The target was an HNH domain-containing protein from a viral metagenome.

Target sequence: MSQNILDENNSDRRVIIEPIEKKQKKSEKVIKEKSKRVITQSKKWIFTENDLKFENQQELLKNVLEVLQNEKKENINKNTKILFQQINQKIYGYKTQDIEKSLYLPTEFINIDYVISRLIECPNCYYCKEPVQLIYEFVREPKQWTLDRIDNSRGHNCDNVEIACLRCNLRRRIMHHERFVFTKQLIIKKSG

Starting binder sequence: GGSAALSAEERENMAFAQRDVDEAYAYLKRIGEAVDASITDEELKEVLFAAFMENARHPERYREATEPITLRFGEYEVTVRPREQ

Modelled complex:
Amino acid sequence: MSQNILDENNSDRRVIIEPIEKKQKKSEKVIKEKSKRVITQSKKWIFTENDLKFENQQELLKNVLEVLQNEKKENINKNTKILFQQINQKIYGYKTQDIEKSLYLPTEFINIDYVISRLIECPNCYYCKEPVQLIYEFVREPKQWTLDRIDNSRGHNCDNVEIACLRCNLRRRIMHHERFVFTKQLIIKKSG
Amino acid sequence: GGSAALSAEERENMAFAQRDVDEAYAYLKRIGEAVDASITDEELKEVLFAAFMENARHPERYREATEPITLRFGEYEVTVRPREQ
């Protein structure tokens, strides 16, 4: 079912497409300006290219899991501590977002054990399939992992999230808004 | 284009559309008046996906329309009304 419509007429004209199957940019600009303020604190997180290699980040994630399981580990790696901090900060941010939207369900909401398990199991963005970045120097790093809600009318619950890079998450939100407006324009009938 | 013609962006847009179909379906079923009662849930979701892909290809057409535009997806007729102010 994929049709193309190539019709410039604005009258009520019927077009049969071999099935199948744009511009909301002001909010992006505002978001980027506010992120500039946050980035002024990025000097606390500095990583080498070696630190950012996929295998090394996966090792850090396993180290975070060991810390959570109450294994005593002396001389815990600095980057392990940073990853642990970054994960907790994101989870707290998601909780705050859900509360503000009246979507927060304490018994369904994600926890750090769940997040770590998902990152181990699904290290790639759901949309672009590229590996997500676990540690990042800048709040706006486009490759960093995020949790994208499957059903936007629900919170960041364990059954309602997928791993996505920040770039795809933001692009999806723009497309979702456009589709919401477009959906309100529709009347659908069965003609034959 | 062919099998290699689906760009990464096109694949991403398809995935985005698929995620949004369930929400749009729920909305249209809730308001009831926009969808012919004879259309099954599966059919409606298929039509919504096709409409979303058409919108992604020509977003300005539907954003800027001043008159209703009628699309046909097989046996389904989709009217896209002009946006309210």

None of these binders was made or assayed, so every structure and binding effect described is a prediction.

## Mutant 1: D22->E

D22, in the binder's first helix, had no stable contact with the target. With D22->E, the binder was predicted to bind about as tightly as the reference, the best design so far, which here was the starting sequence. The longer acidic side chain found no partner either, and the mutation was set aside.

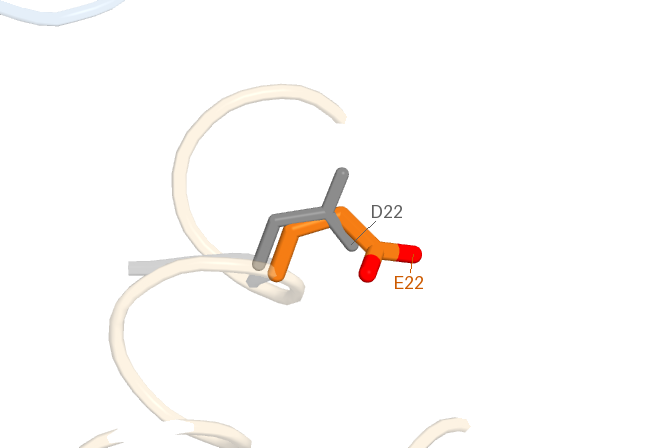
D22->E, with no target residue near enough to draw; close-ups show the old side chain in gray, the new one in orange and target residues in blue. Each close-up shows one of several predicted models, with close polar atoms joined by dashes; only those that persist from model to model count as bonds in the text.

## Mutant 2: N55->I

N55, in the second helix, rested against the target's F182. With N55->I present, the binder's predicted hold stayed about the same. Isoleucine touched both F182 and R179, and small contacts appeared elsewhere, but the binder's Y62 lost its backbone hydrogen bond to Q185. These changes may have offset one another, and N55 was retained.

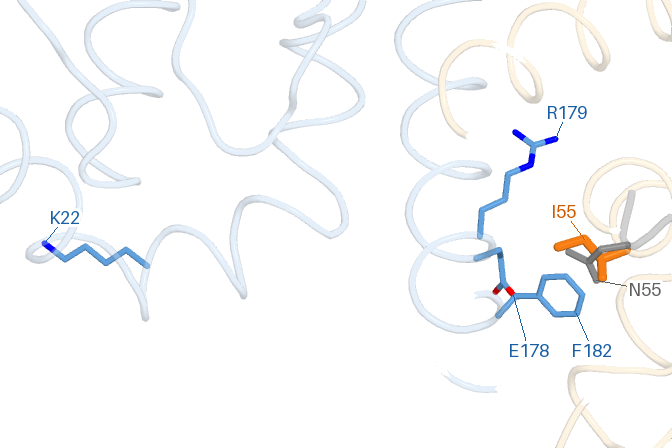
N55->I with the target's E178, R179 and F182.

## Mutant 3: A56->M

The binder's neighboring A56 only grazed the target's M175 and R179. A56->M made no clear difference to predicted binding. Despite its length, methionine merely brushed R179, so it probably buried little extra surface. Alanine stayed.

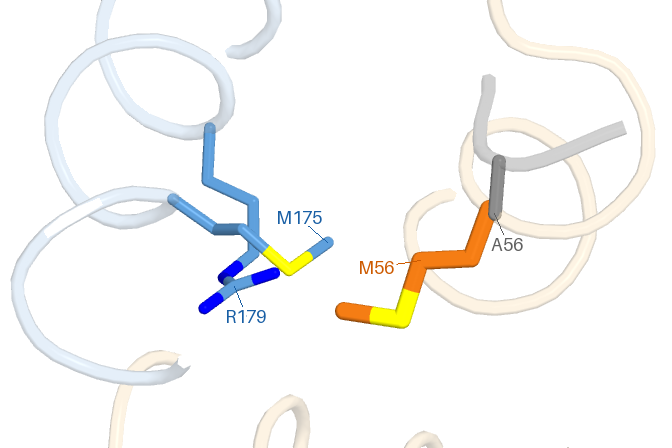
A56->M with the target's M175 and R179.

## Mutant 4: A50->E

A50, also in the second helix, made no lasting target contact. For the A50->E mutant, the computed result was parity with the reference. The added negative charge found no steady partner and was not kept.

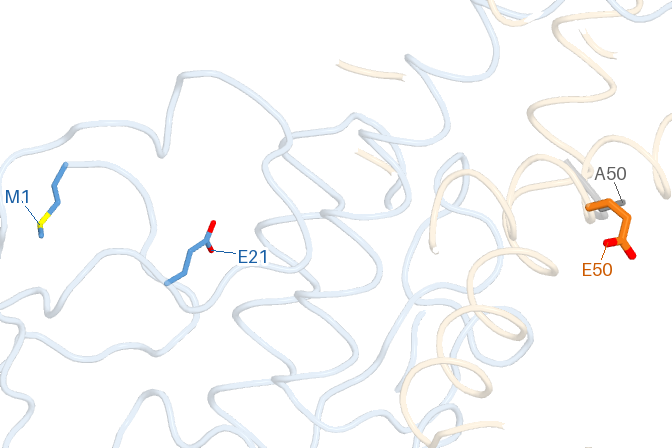
A50->E with the target's M1 and E21.

## Mutant 5: E23->L

E23, in the first helix, lay against the target's H176 and hydrogen-bonded to it. The E23->L mutant was predicted to bind much like the reference. Leucine touched the target's D151 instead, and the binder's R19 lost contact with R172. However, the binder's D20 took up a hydrogen bond to H176, which may have compensated. E23 remained.

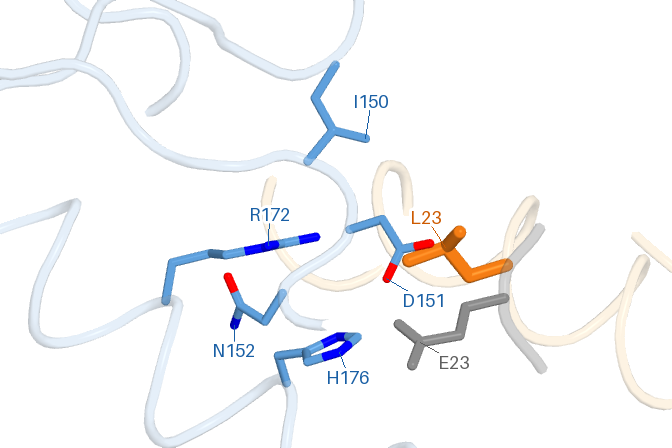
E23->L with the target's D151, R172 and H176.

## Mutant 6: E67->T

E67 sat in a binder loop without a stable target contact. With E67->T in place, the hold on the target was expected to be essentially unchanged. Threonine was equally unengaged, suggesting that the charge here mattered little. The reference stood.

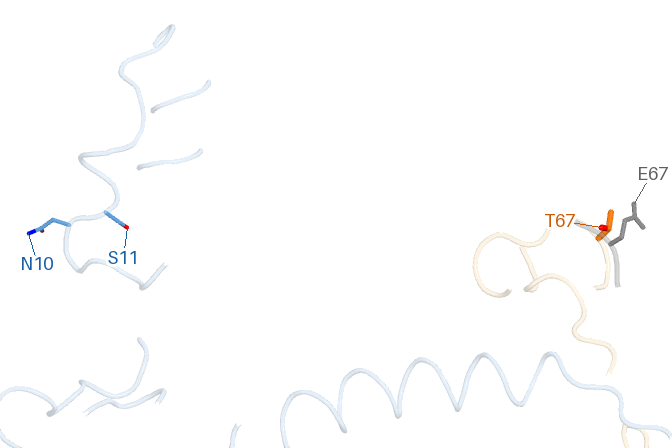
E67->T with the target's N10 and S11.

## Mutant 7: E23->Q

E23->Q replaced the binder glutamate that bonded to the target's H176 with its neutral amide. The mutation left predicted binding about where it was. Glutamine scarcely reached H176, and the binder's D20 again supplied a hydrogen bond. Together with the leucine result, this suggested that E23 was dispensable, although neither replacement was adopted.

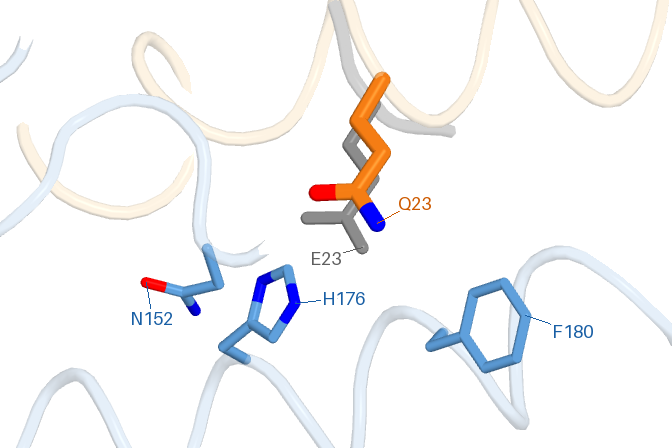
E23->Q with the target's N152, H176 and F180.

## Mutant 8: F16->M

F16, in the first helix, was nestled against the target's Y127, R171, R172 and M175. For F16->M, the computed result was a gain in binding over the reference. Methionine kept Y127 and both arginines, gave up M175 and reached C168. Its flexible chain may have fitted toward C168 in a way that phenylalanine did not. This mutant became the reference.

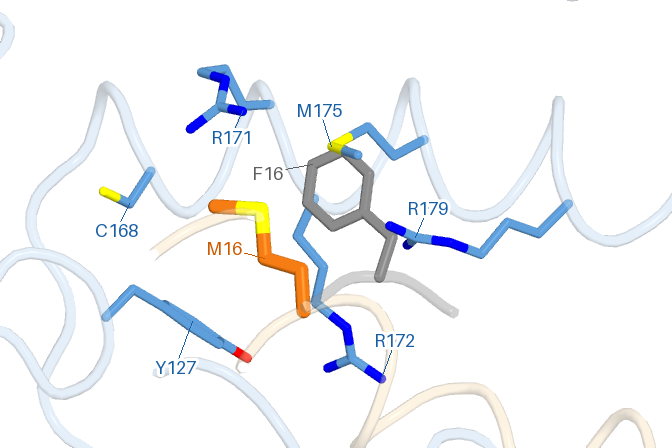
F16->M with the target's Y127, C168, R171, R172 and M175.

## Mutant 9: E33->L

E33, in the loop after the first helix, had no steady partner on the target. With E33->L, the binder was predicted to bind about as well as the reference. Leucine made no lasting contact either, and a hydrophobic side chain offers little without a surface to cover. E33 was kept.

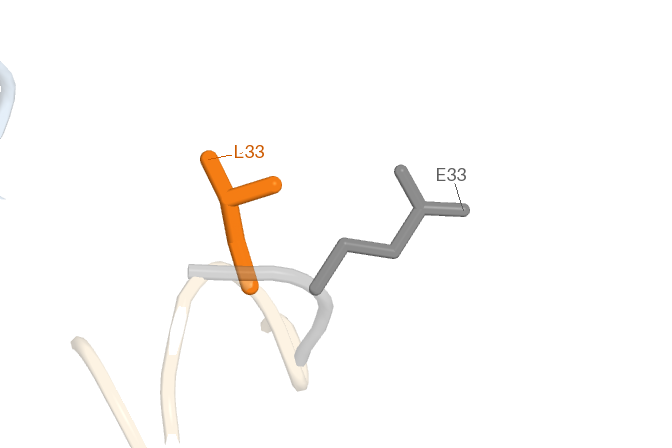
E33->L, with no target residue near enough to draw.

## Mutant 10: A15->R

A15, in the first helix, touched the target's Y127. With A15->R present, the binder's predicted hold tightened. Arginine lay against Y127 and K129 and donated a hydrogen bond to the Y127 backbone, while the binder's E9 regained a salt bridge with R171 seen in the starting design. The added packing and hydrogen bond probably outweighed the repulsion from the nearby positive K129. The new reference carried both F16->M and A15->R.

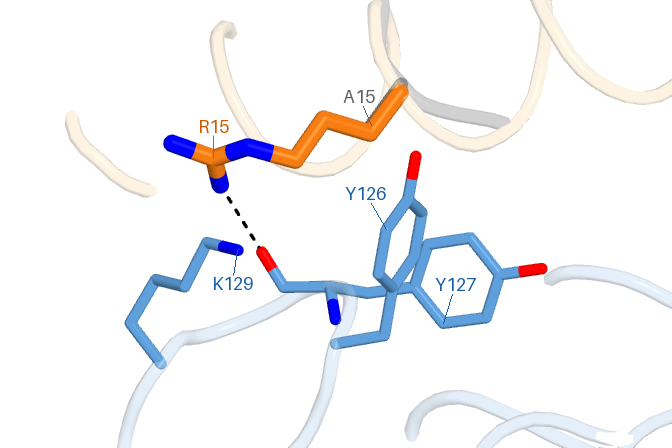
A15->R with the target's Y126, Y127 and K129, the old binder overlaid on the new pose.

## Mutant 11: R63->D

R63, in the third helix, formed a salt bridge with the target's E178. R63->D had no clear effect on predicted binding. Aspartate had no stable contact, and the binder's Y62 lost its bond to Q185, though minor contacts formed with the target's Y126, I188 and K189. Tolerance of a charge reversal suggested that the bridge contributed little. R63 nevertheless stayed.

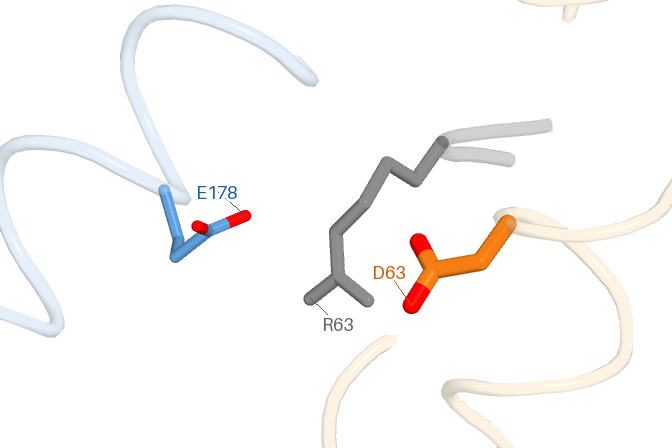
R63->D with the target's E178.

## Mutant 12: A51->V

A51, in the second helix, sat against the target's F182. Computed binding for the A51->V mutant was on a par with the reference. Valine additionally reached L186, but the binder's E9 and R72 lost polar contacts with R171 and S191, respectively. The site apparently had room for a larger nonpolar group without rewarding it, and alanine was retained.

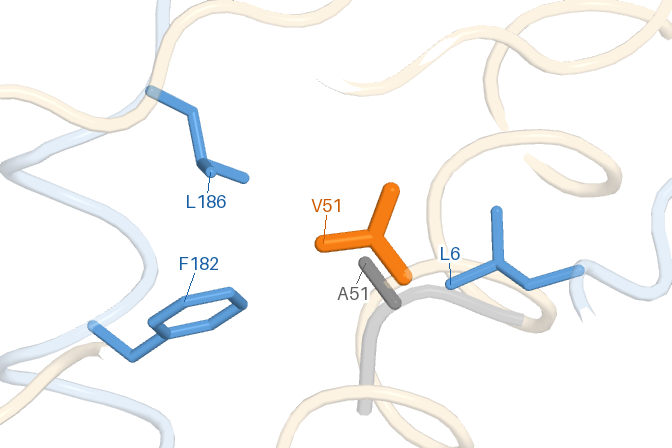
A51->V with the target's F182 and L186.

## Mutant 13: M16->Y

The binder's M16 contacted the target's Y127, C168, R171 and R172. The M16->Y mutant was predicted to bind about as tightly as the reference. Tyrosine traded R171 for M175 and made hydrogen bonds with R179 and the C168 backbone, while the binder's E9 lost its salt bridge. An aromatic ring was therefore acceptable here. Methionine and tyrosine both reached C168, unlike phenylalanine, which may explain their similar performance. M16 stayed.

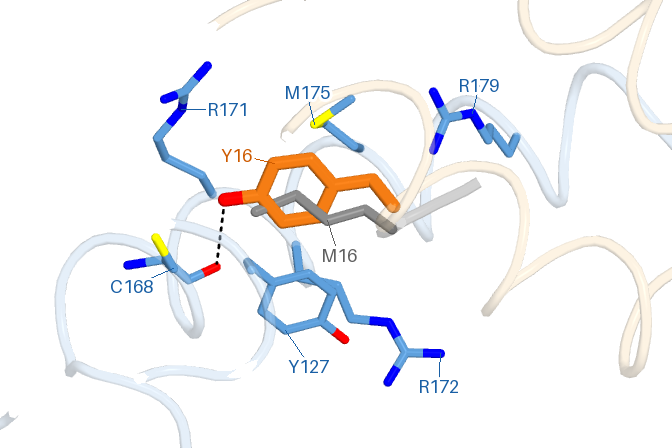
M16->Y with the target's Y127, C168, R171, R172, M175 and R179.

## Mutant 14: R83->K

R83, near the binder's C terminus, formed a salt bridge with the target's E178, hydrogen-bonded to Q185 and leaned on V181 and Q185. With R83->K in place, the expected hold barely changed. Lysine preserved only the packing, and the binder's R63 and Y62 also lost their bonds to E178 and Q185. These polar contacts thus appeared to add little. The mutation was not carried forward.

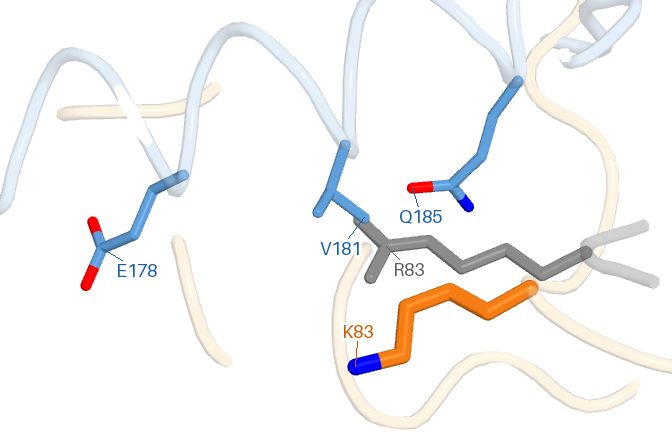
R83->K with the target's E178, V181 and Q185.

## Mutant 15: A34->Q

A34, in a binder loop, shared a backbone hydrogen bond with the target's I188. A34->Q made the binder neither clearly better nor worse in predicted binding. Glutamine kept that bond, touched I187 and hydrogen-bonded to the backbone of T183, K184 and L186. The cost of immobilizing a flexible side chain and displacing water may have cancelled the benefit. A34 remained.

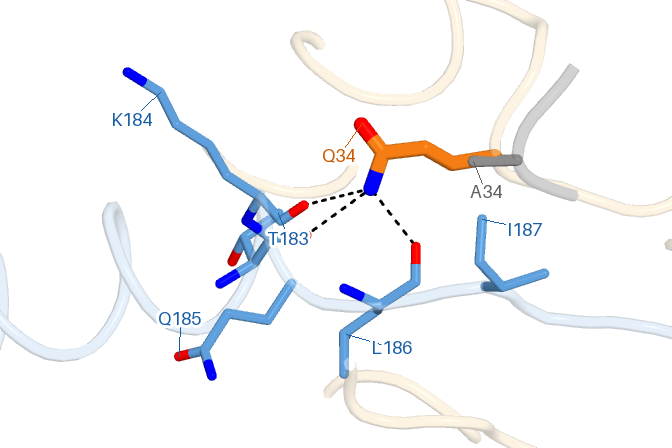
A34->Q with the target's T183, K184, L186 and I187.

## Mutant 16: R15->E

The binder's R15 bonded to the backbone of the target's Y127 and lay against Y127 and the like-charged K129. For R15->E, the computed result was a loss of binding relative to the reference. Glutamate still touched Y127 and formed a salt bridge with K129, but it could not donate the hydrogen bond to the backbone. That bond and arginine's longer reach probably mattered more than matching the neighboring charge. R15 was retained.

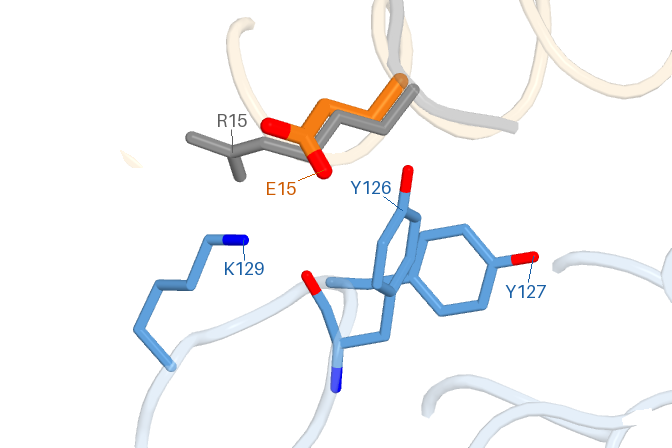
R15->E with the target's Y126, Y127 and K129.

## Mutant 17: R57->M

R57, in the second helix, had no stable contact with the target. With R57->M, the binder was predicted to bind more loosely than the reference. Methionine had no stable contact either, so the contacts did not explain the loss. The mutation was discarded.

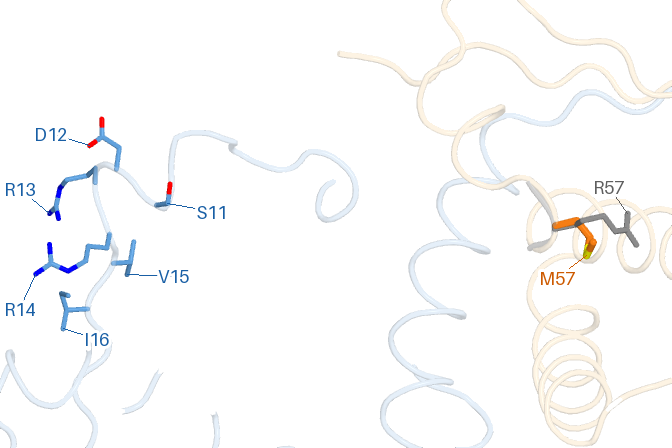
R57->M with the target's S11 through I16.

## Mutant 18: E12->I

E12, in the first helix, touched the target's Y127 and C128 and formed salt bridges with R167 and R171. With E12->I present, the binder's hold was predicted to tighten. Isoleucine gave up the salt bridges and kept the contacts with Y127 and C128. A nonpolar side chain probably suited this aromatic and sulfur-containing patch better than a carboxylate, which is costly to strip of water. This mutant became the reference.

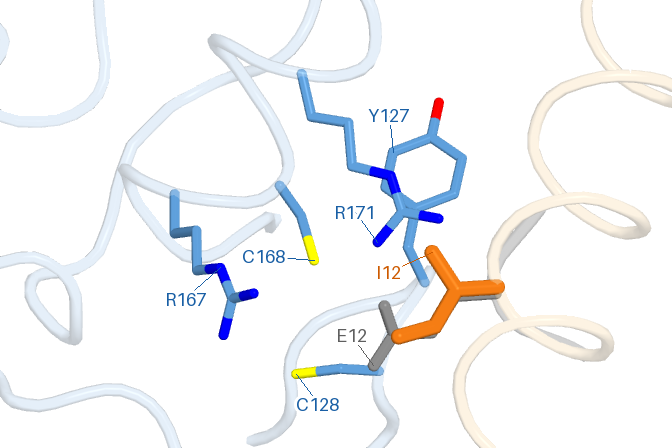
E12->I with the target's Y127, C128, R167 and R171.

## What the target wanted

The best design combined E12->I, A15->R and F16->M. It was predicted to bind far better than the starting design, with a confidently modelled interface.

Final binder sequence: GGSAALSAEERINMRMAQRDVDEAYAYLKRIGEAVDASITDEELKEVLFAAFMENARHPERYREATEPITLRFGEYEVTVRPREQ

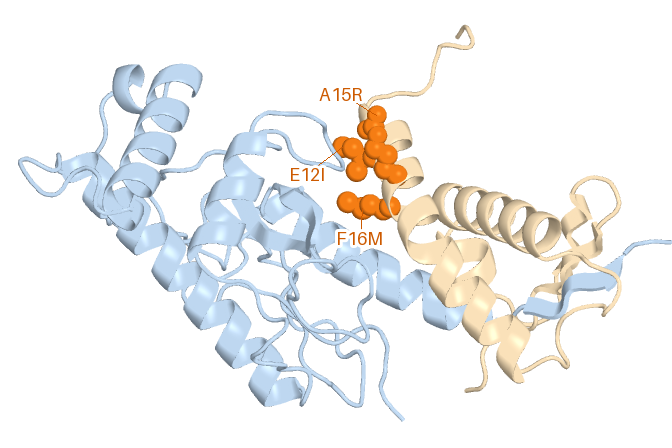
The final complex, with the target in pale blue, the binder in pale orange and the side chains that differ from the start as orange spheres.

The predicted gains all came from the part of the binder's first helix facing the target's Y127. There the predictions favored a nonpolar isoleucine at position 12 against Y127 and C128, an arginine at 15 able to bond to the Y127 backbone, and a side chain at 16 that reached C168, with methionine and tyrosine performing alike.

The rest of the modelled interface was largely inherited. The binder's acidic D20 paired with the target's R172 and R179, and its A51, F52, N55, Y62 and V80 gathered around F182. Its I39, V47 and V78 covered I188, while the backbone of E75, E77, T79 and R81 paired with the target's C-terminal strand and flanking residues. Most of these positions were never mutated, so their individual importance remained untested.

The predictions argued against glutamate at binder positions 12 and 15, despite the salt bridges it formed, and against replacing R57 with methionine. They gave no clear reward for extra bulk at 51, 55 or 56, or for added hydrogen bonds at 34, and they tolerated the loss of polar contacts at 23, 63 and 83. Around the target's Y127, they favored close packing and a backbone hydrogen bond over simple charge pairing.